Target, the molecular chaperone Tir from Fulvivirga: MDLNAFMQTYAEEIGGEYSEYDSKTSIIIVPLADDRFQTVLGKLKYSPRFDQLSIEFISKVCLYEPKMNLKALLEENANLNHSRFVISDEYIHVEAASFVDSATEEILKEIIQEVANVADEYEYKLTGEDIH

Starting design, a 66-residue minibinder: QTPEEIERKGFEKLAKEYVAALKKSGSLKLSKKEAKRLEKFIKALKEHSPEPPEEYEFLKEVLELN

The predicted pose of the binder on its target:
Amino acid sequence: MDLNAFMQTYAEEIGGEYSEYDSKTSIIIVPLADDRFQTVLGKLKYSPRFDQLSIEFISKVCLYEPKMNLKALLEENANLNHSRFVISDEYIHVEAASFVDSATEEILKEIIQEVANVADEYEYKLTGEDIH
Amino acid sequence: QTPEEIERKGFEKLAKEYVAALKKSGSLKLSKKEAKRLEKFIKALKEHSPEPPEEYEFLKEVLELN
Repeated sequence: MDLNAFMQTYAEEIGGEYSEYDSKTSIIIVPLADDRFQTVLGKLKYSPRFDQLSIEFISKVCLYEPKMNLKALLEENANLNHSRFVISDEYIHVEAASFVDSATEEILKEIIQEVANVADEYEYKLTGEDIH
Repeated sequence: QTPEEIERKGFEKLAKEYVAALKKSGSLKLSKKEAKRLEKFIKALKEHSPEPPEEYEFLKEVLELN
């Protein structure tokens, strides 16, 4: 599977936008309800633990602040199907991964939608406003 | 290369492509659907580029004409 080609085709299908960063990394701008949107980064990455190529999807939620209820985020991870909240580079992100060899386009579309929608929802919940 | 840097560069690249496509078309008139899409893109560009590029102002002007 060519990740960047998939991302580009899917962006067109959903009326979003696509931008290539390099041969292994690109972004898709996912249209959401109420004329909102959310960016999802797609990245090919070798998984040394499993000796396989993986596809990683990442979307930013907001800057981490010590006042945030991390326990509630950990509890919400149990309600997500493909993705999880993580803290990376001082930001809260929603991340998901799938092995290239087992991934189907249908599953990747589900992952992108979950990552985008959860990141958008929790940006509002954690900051008190929609910062798109 | 942080996710944020990748996203910012992606939006800036898309802005340049948008301006290039508009100039190449020879017309700055947009359909209602195209204008709505441009409006959404301009909002995203502002959000992801703290110092918006020159293309941002051009795209805003195009939207105002429509």

The site lies mostly on the target's β-strands, where I27, I29, F37, T39 and L41 form a largely nonpolar surface, bordered by residues such as E17, S19, Y21 and K60 and by D35 in a loop. The binder meets it with two helices. All structures and binding effects here come from computation, with nothing measured. Each round makes one substitution in the baseline, the best design so far.

Round 1. Following K40H, predicted binding to the target is greatly enhanced. The lysine on helix 2 lies against target F37 and forms a salt bridge with target D35. Histidine gives up the bridge but stays on F37, while binder Y18, R37 and F41 gain contacts with target E17, G15 and I29, respectively. A compact ring may sit better beside the aromatic F37 and let its neighbours settle. K40H joins the baseline.

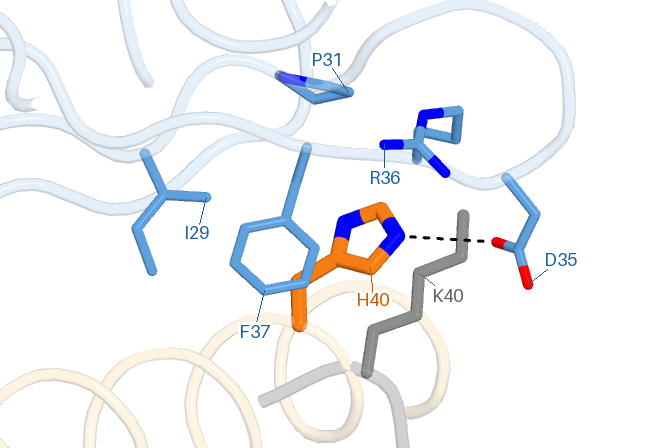
K40H with target I29, P31, D35, R36 and F37, showing the old side chain in gray, the new one in orange and target residues in blue. Dashes in these pictures mark polar contacts in a single prediction; the text follows the consensus of the predictions, so the two can differ.

Round 2. Computed for E4Q: much weaker binding to the target. The glutamate on helix 1 touches target K60 and Y91 and hydrogen-bonds to target H93. Glutamine retains only Y91, and binder P3, R37 and F41 each lose a contact. The negative charge near K60 and H93 seems to be worth more than any repulsion from nearby target D89, and E4 stays.

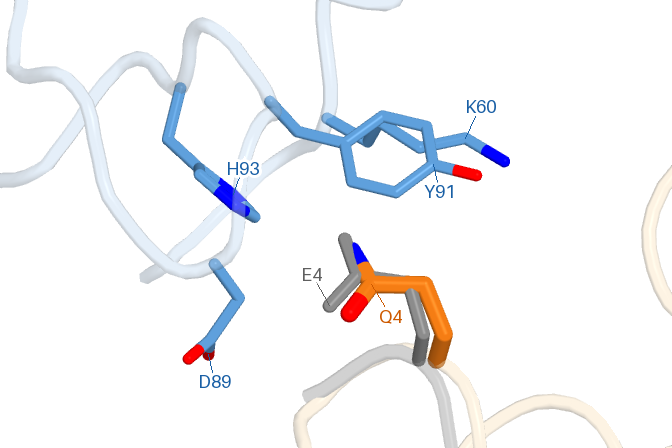
E4Q with target K60, D89, Y91 and H93.

Round 3. The predicted effect of F11N is far poorer target engagement than the baseline's. The phenylalanine on helix 1 rests on target I27, I29 and T39. The asparagine variant cannot be placed reliably on the target, so its contacts are unknown, but a small polar amide is presumably a poor cover for this nonpolar patch.

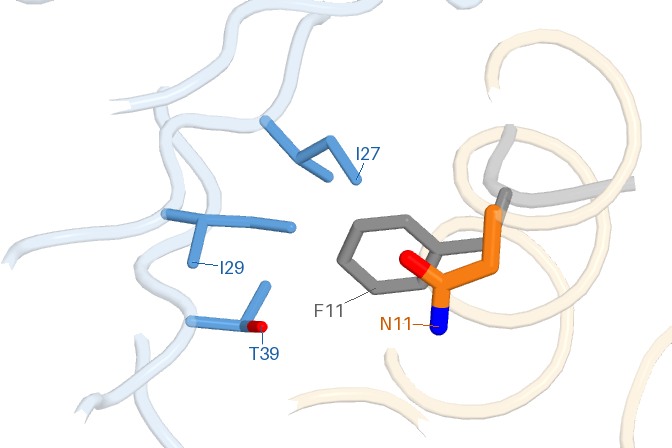
F11N with target I27, I29 and T39.

Round 4. Provided L14M is present, the binder's hold on the target is expected to loosen sharply. Leucine and methionine both touch target S19 from helix 1, so the contacts do not explain the loss. The baseline is unchanged.

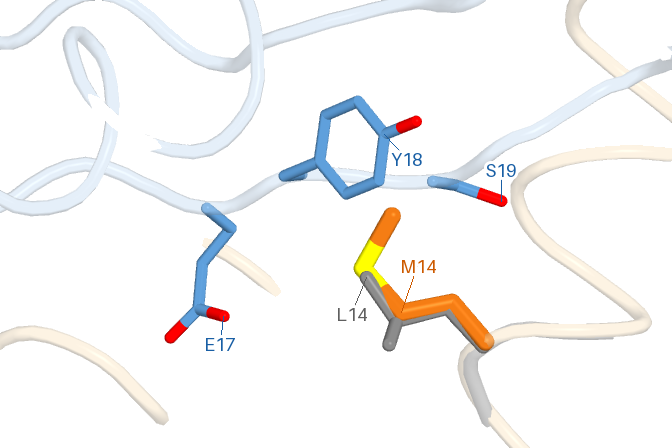
L14M beside target E17, Y18 and S19.

Round 5. The likely effect of R37N, as modelled, is that binding gets much weaker. From helix 2, the arginine lies along target G15, hydrogen-bonds to the backbone of target G16 and pairs with the charge of target E17. The variant yields no dependable model of the complex. Asparagine probably lacks both the reach and the charge for this edge of the site.

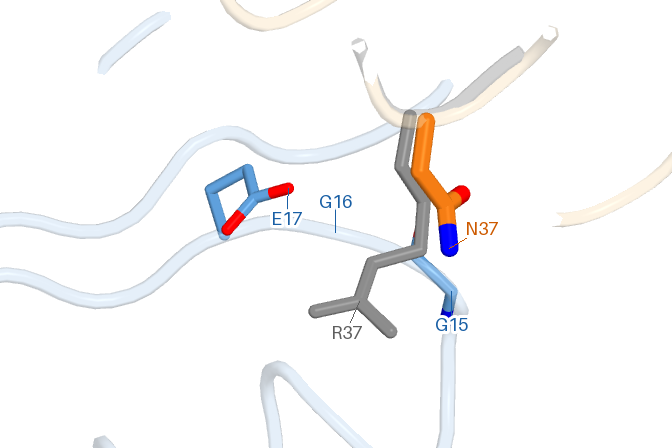
R37N laid onto the earlier design's pose, with target G15, G16 and E17.

Round 6. With R37A in place, predicted binding is far weaker than for the baseline. Alanine scarcely reaches target G15, G16 and E17, so the arginine's hydrogen bond and salt bridge disappear. A new contact between binder E7 and target I27 does not make up the difference. As with asparagine, a short, neutral side chain appears insufficient, and R37 stays.

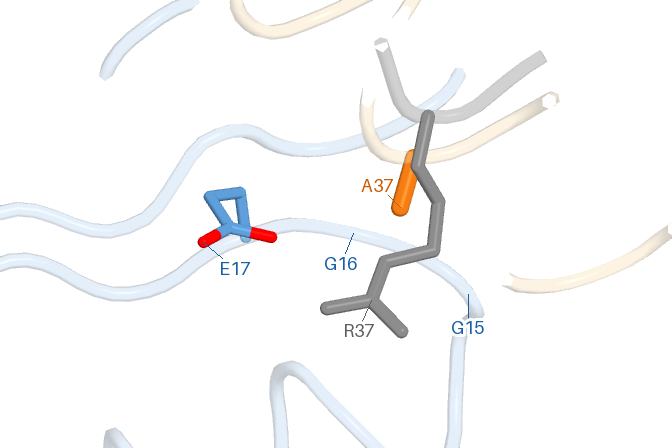
R37A with target G15, G16 and E17.

Round 7. Following E7F, modelled binding to the target is enhanced. The glutamate on helix 1 touches only target T39, whereas phenylalanine spans target I27, T39 and L41. Binder P3 and L14 gain contacts, although binder K13 and Y18 lose hydrogen bonds and E4 moves off target K60. Exchanging a charge for a ring over nonpolar side chains plausibly outweighs those losses. E7F is carried forward with K40H.

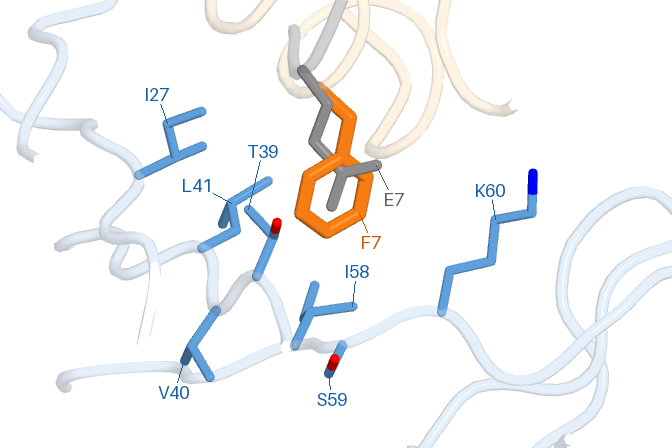
E7F with target I27, T39, V40, L41, I58, S59 and K60.

Round 8. Computed for L14R: much tighter binding to the target. In this baseline the leucine contacts target E17, S19 and I29. Arginine leaves I29, keeps S19 and forms a salt bridge with E17, while binder T2, F7 and F11 pick up target D89, V40 and S19, respectively. A positive charge evidently suits this acidic edge, offering something that neither leucine nor methionine can. L14R joins the baseline.

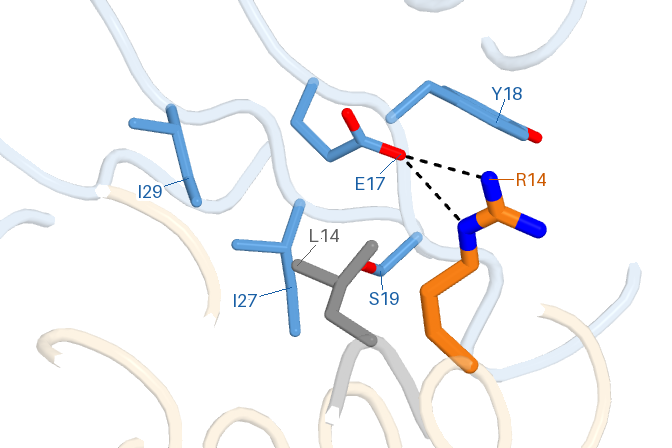
L14R with target E17, Y18, S19, I27 and I29.

Round 9. K9L leaves predicted target engagement comparable to the baseline's. Lysine and leucine both lean on target Y21 from helix 1, suggesting that this contact needs no charge. Binder E4 no longer sits close to the like charge of target D89, without apparent benefit. The substitution is not kept.

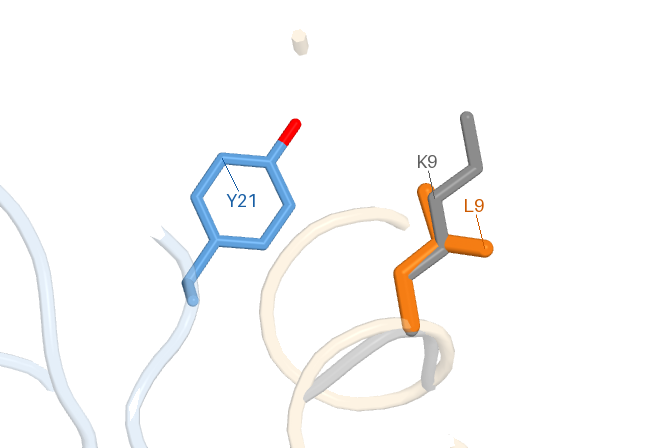
K9L beside target Y21.

Round 10. Once R14P is present, the binder's hold is predicted to loosen greatly. Proline loses the salt bridge with target E17 and only grazes target S19. Binder G10 gains a backbone hydrogen bond to S19, but binder K13 loses its salt bridge with target E20, and binder F11 and Y18 lose contacts too. Lacking a backbone amide hydrogen, proline may also distort helix 1.

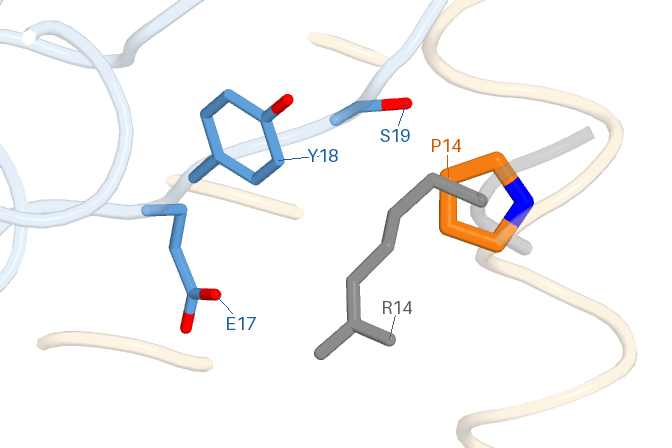
R14P with target E17, Y18 and S19.

Round 11. The expected effect of K9Y is that binding gets neither stronger nor weaker. Tyrosine rests against target Y21, just as lysine and leucine do. With such different side chains faring alike, the position looks tolerant, and the baseline retains K9.

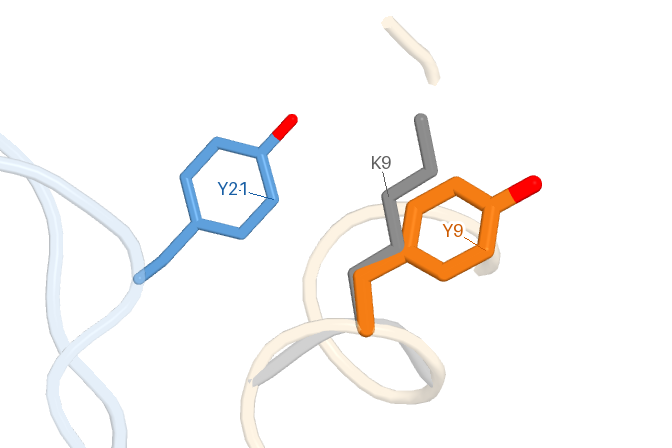
K9Y beside target Y21.

Round 12. With E5L in place, computed binding is about the same as for the baseline. Both glutamate and leucine make only glancing contact with target Y21. This helix 1 position probably lies too far from the target for its chemistry to matter much, and E5 stays.

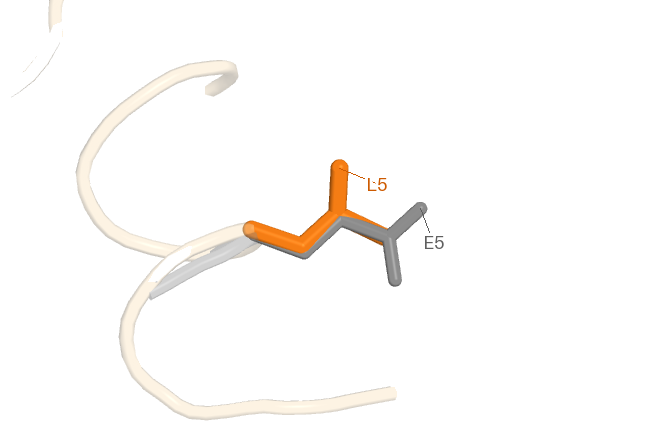
E5L, with no target residue near enough to be drawn.

Round 13. Following F7H, predicted binding to the target is reduced. Phenylalanine covers target I27, T39, V40 and L41. Histidine keeps I27 and L41 and hydrogen-bonds to T39, but loses V40. Among other shifts, binder P3 and E4 let go of target H93, and E4 gains a salt bridge with target K60. Like the earlier glutamate, a polar ring seems to suit this patch less well than a hydrophobic one, so F7 remains.

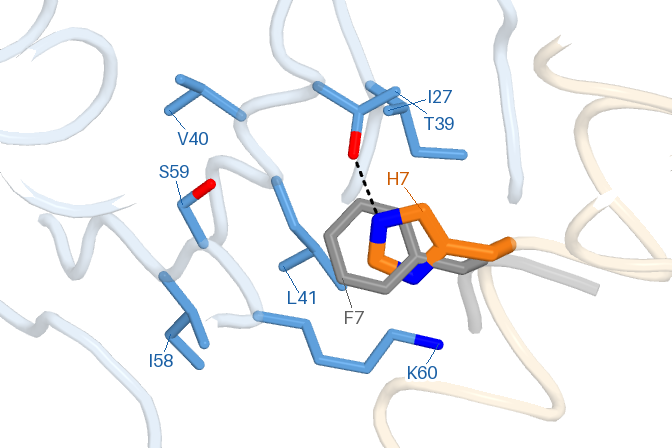
F7H with target I27, T39, V40, L41, I58, S59 and K60.

Round 14. Computed for F11D: far weaker binding to the target. The phenylalanine contacts target S19, I27, I29 and T39, while aspartate merely brushes S19 and I27. Binder R37 and H48 gain contacts, but binder E47 loses its salt bridge with target K60. Together with F11N, this suggests that the patch needs nonpolar bulk, which small polar residues fail to supply whether charged or not.

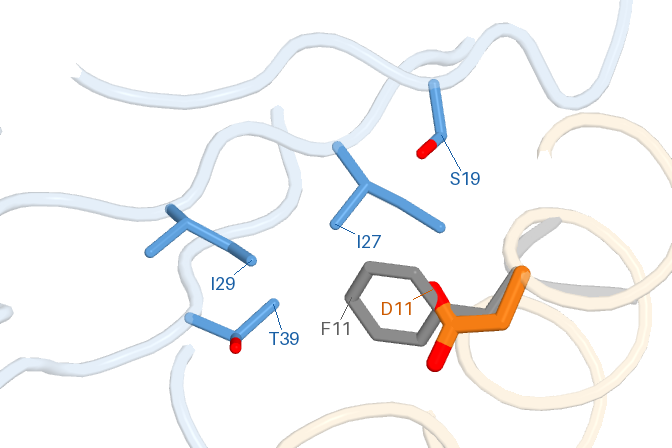
F11D with target S19, I27, I29 and T39.

Round 15. The modelled effect of A44I is greatly reduced target engagement relative to the baseline. The alanine on helix 2 sits against target I29 and F37, and isoleucine adds target T39. On helix 1, however, F11 and R14 lose target S19 and K13 loses its salt bridge with target E20, though new hydrogen bonds form nearby. The larger, branched side chain may shift how both helices sit, so an extra local contact need not mean a better fit.

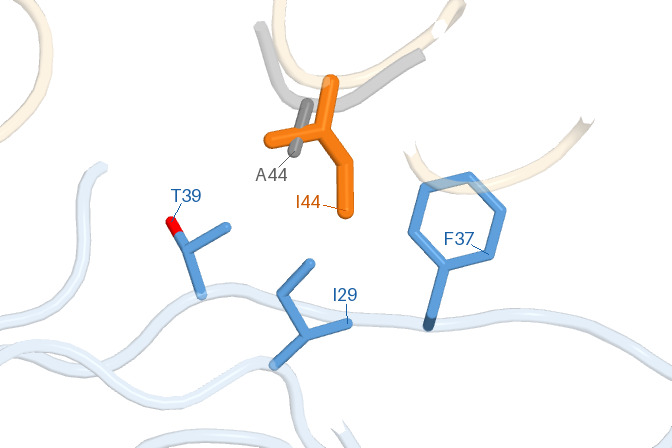
A44I with target I29, F37 and T39.

Round 16. Provided R37K is present, the binder's grip is predicted to hold at about the baseline level. Lysine stays against target G15 but lacks the arginine's hydrogen bond to target G16 and salt bridge with target E17, and binder Y18 also loses E17. Given the asparagine and alanine results, length and positive charge may matter more than those particular bonds. Those variants lack R14, however, which could be compensating at E17 here. R37 is retained.

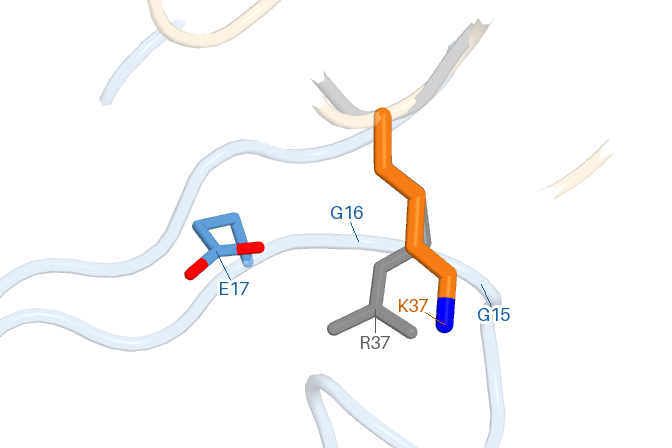
R37K with target G15, G16 and E17.

The top-ranked design carries E7F, L14R and K40H. It is predicted to bind far better than the start, and its interface is modelled with confidence.

Final design: QTPEEIFRKGFEKRAKEYVAALKKSGSLKLSKKEAKRLEHFIKALKEHSPEPPEEYEFLKEVLELN

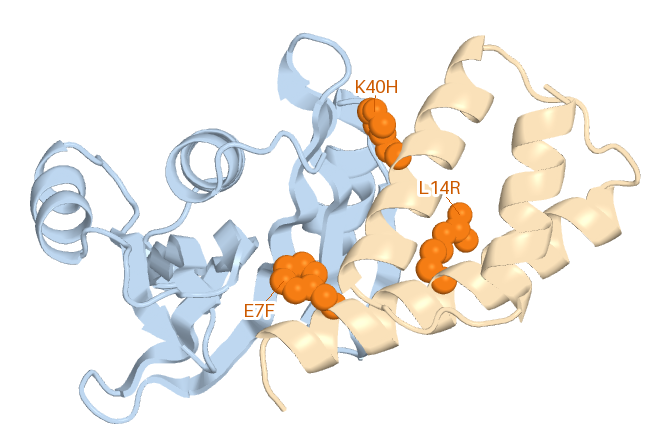
The whole final complex, with the target in pale blue, the binder in pale orange and the side chains of E7F, L14R and K40H as orange spheres.

Against this target, the predictions favor a hydrophobic centre with matched polar edges. Binder positions 7 and 11 do best with large nonpolar rings, which together cover target I27, I29, T39, V40 and L41. Beside target F37, histidine is preferred to lysine at binder position 40, and the small alanine to isoleucine at 44. The edge around target G15, G16 and E17 calls for long, positive side chains, with arginine at binder position 14 and arginine or, at least alongside R14, lysine at 37. Near target Y91 and H93, binder position 4 favors glutamate over its neutral amide. Binder positions 5 and 9 tolerate the substitutions tried but gain nothing from them. The predictions argue against polar residues at binder positions 7 and 11, methionine or proline at 14, short neutral side chains at 37 and branched bulk at 44.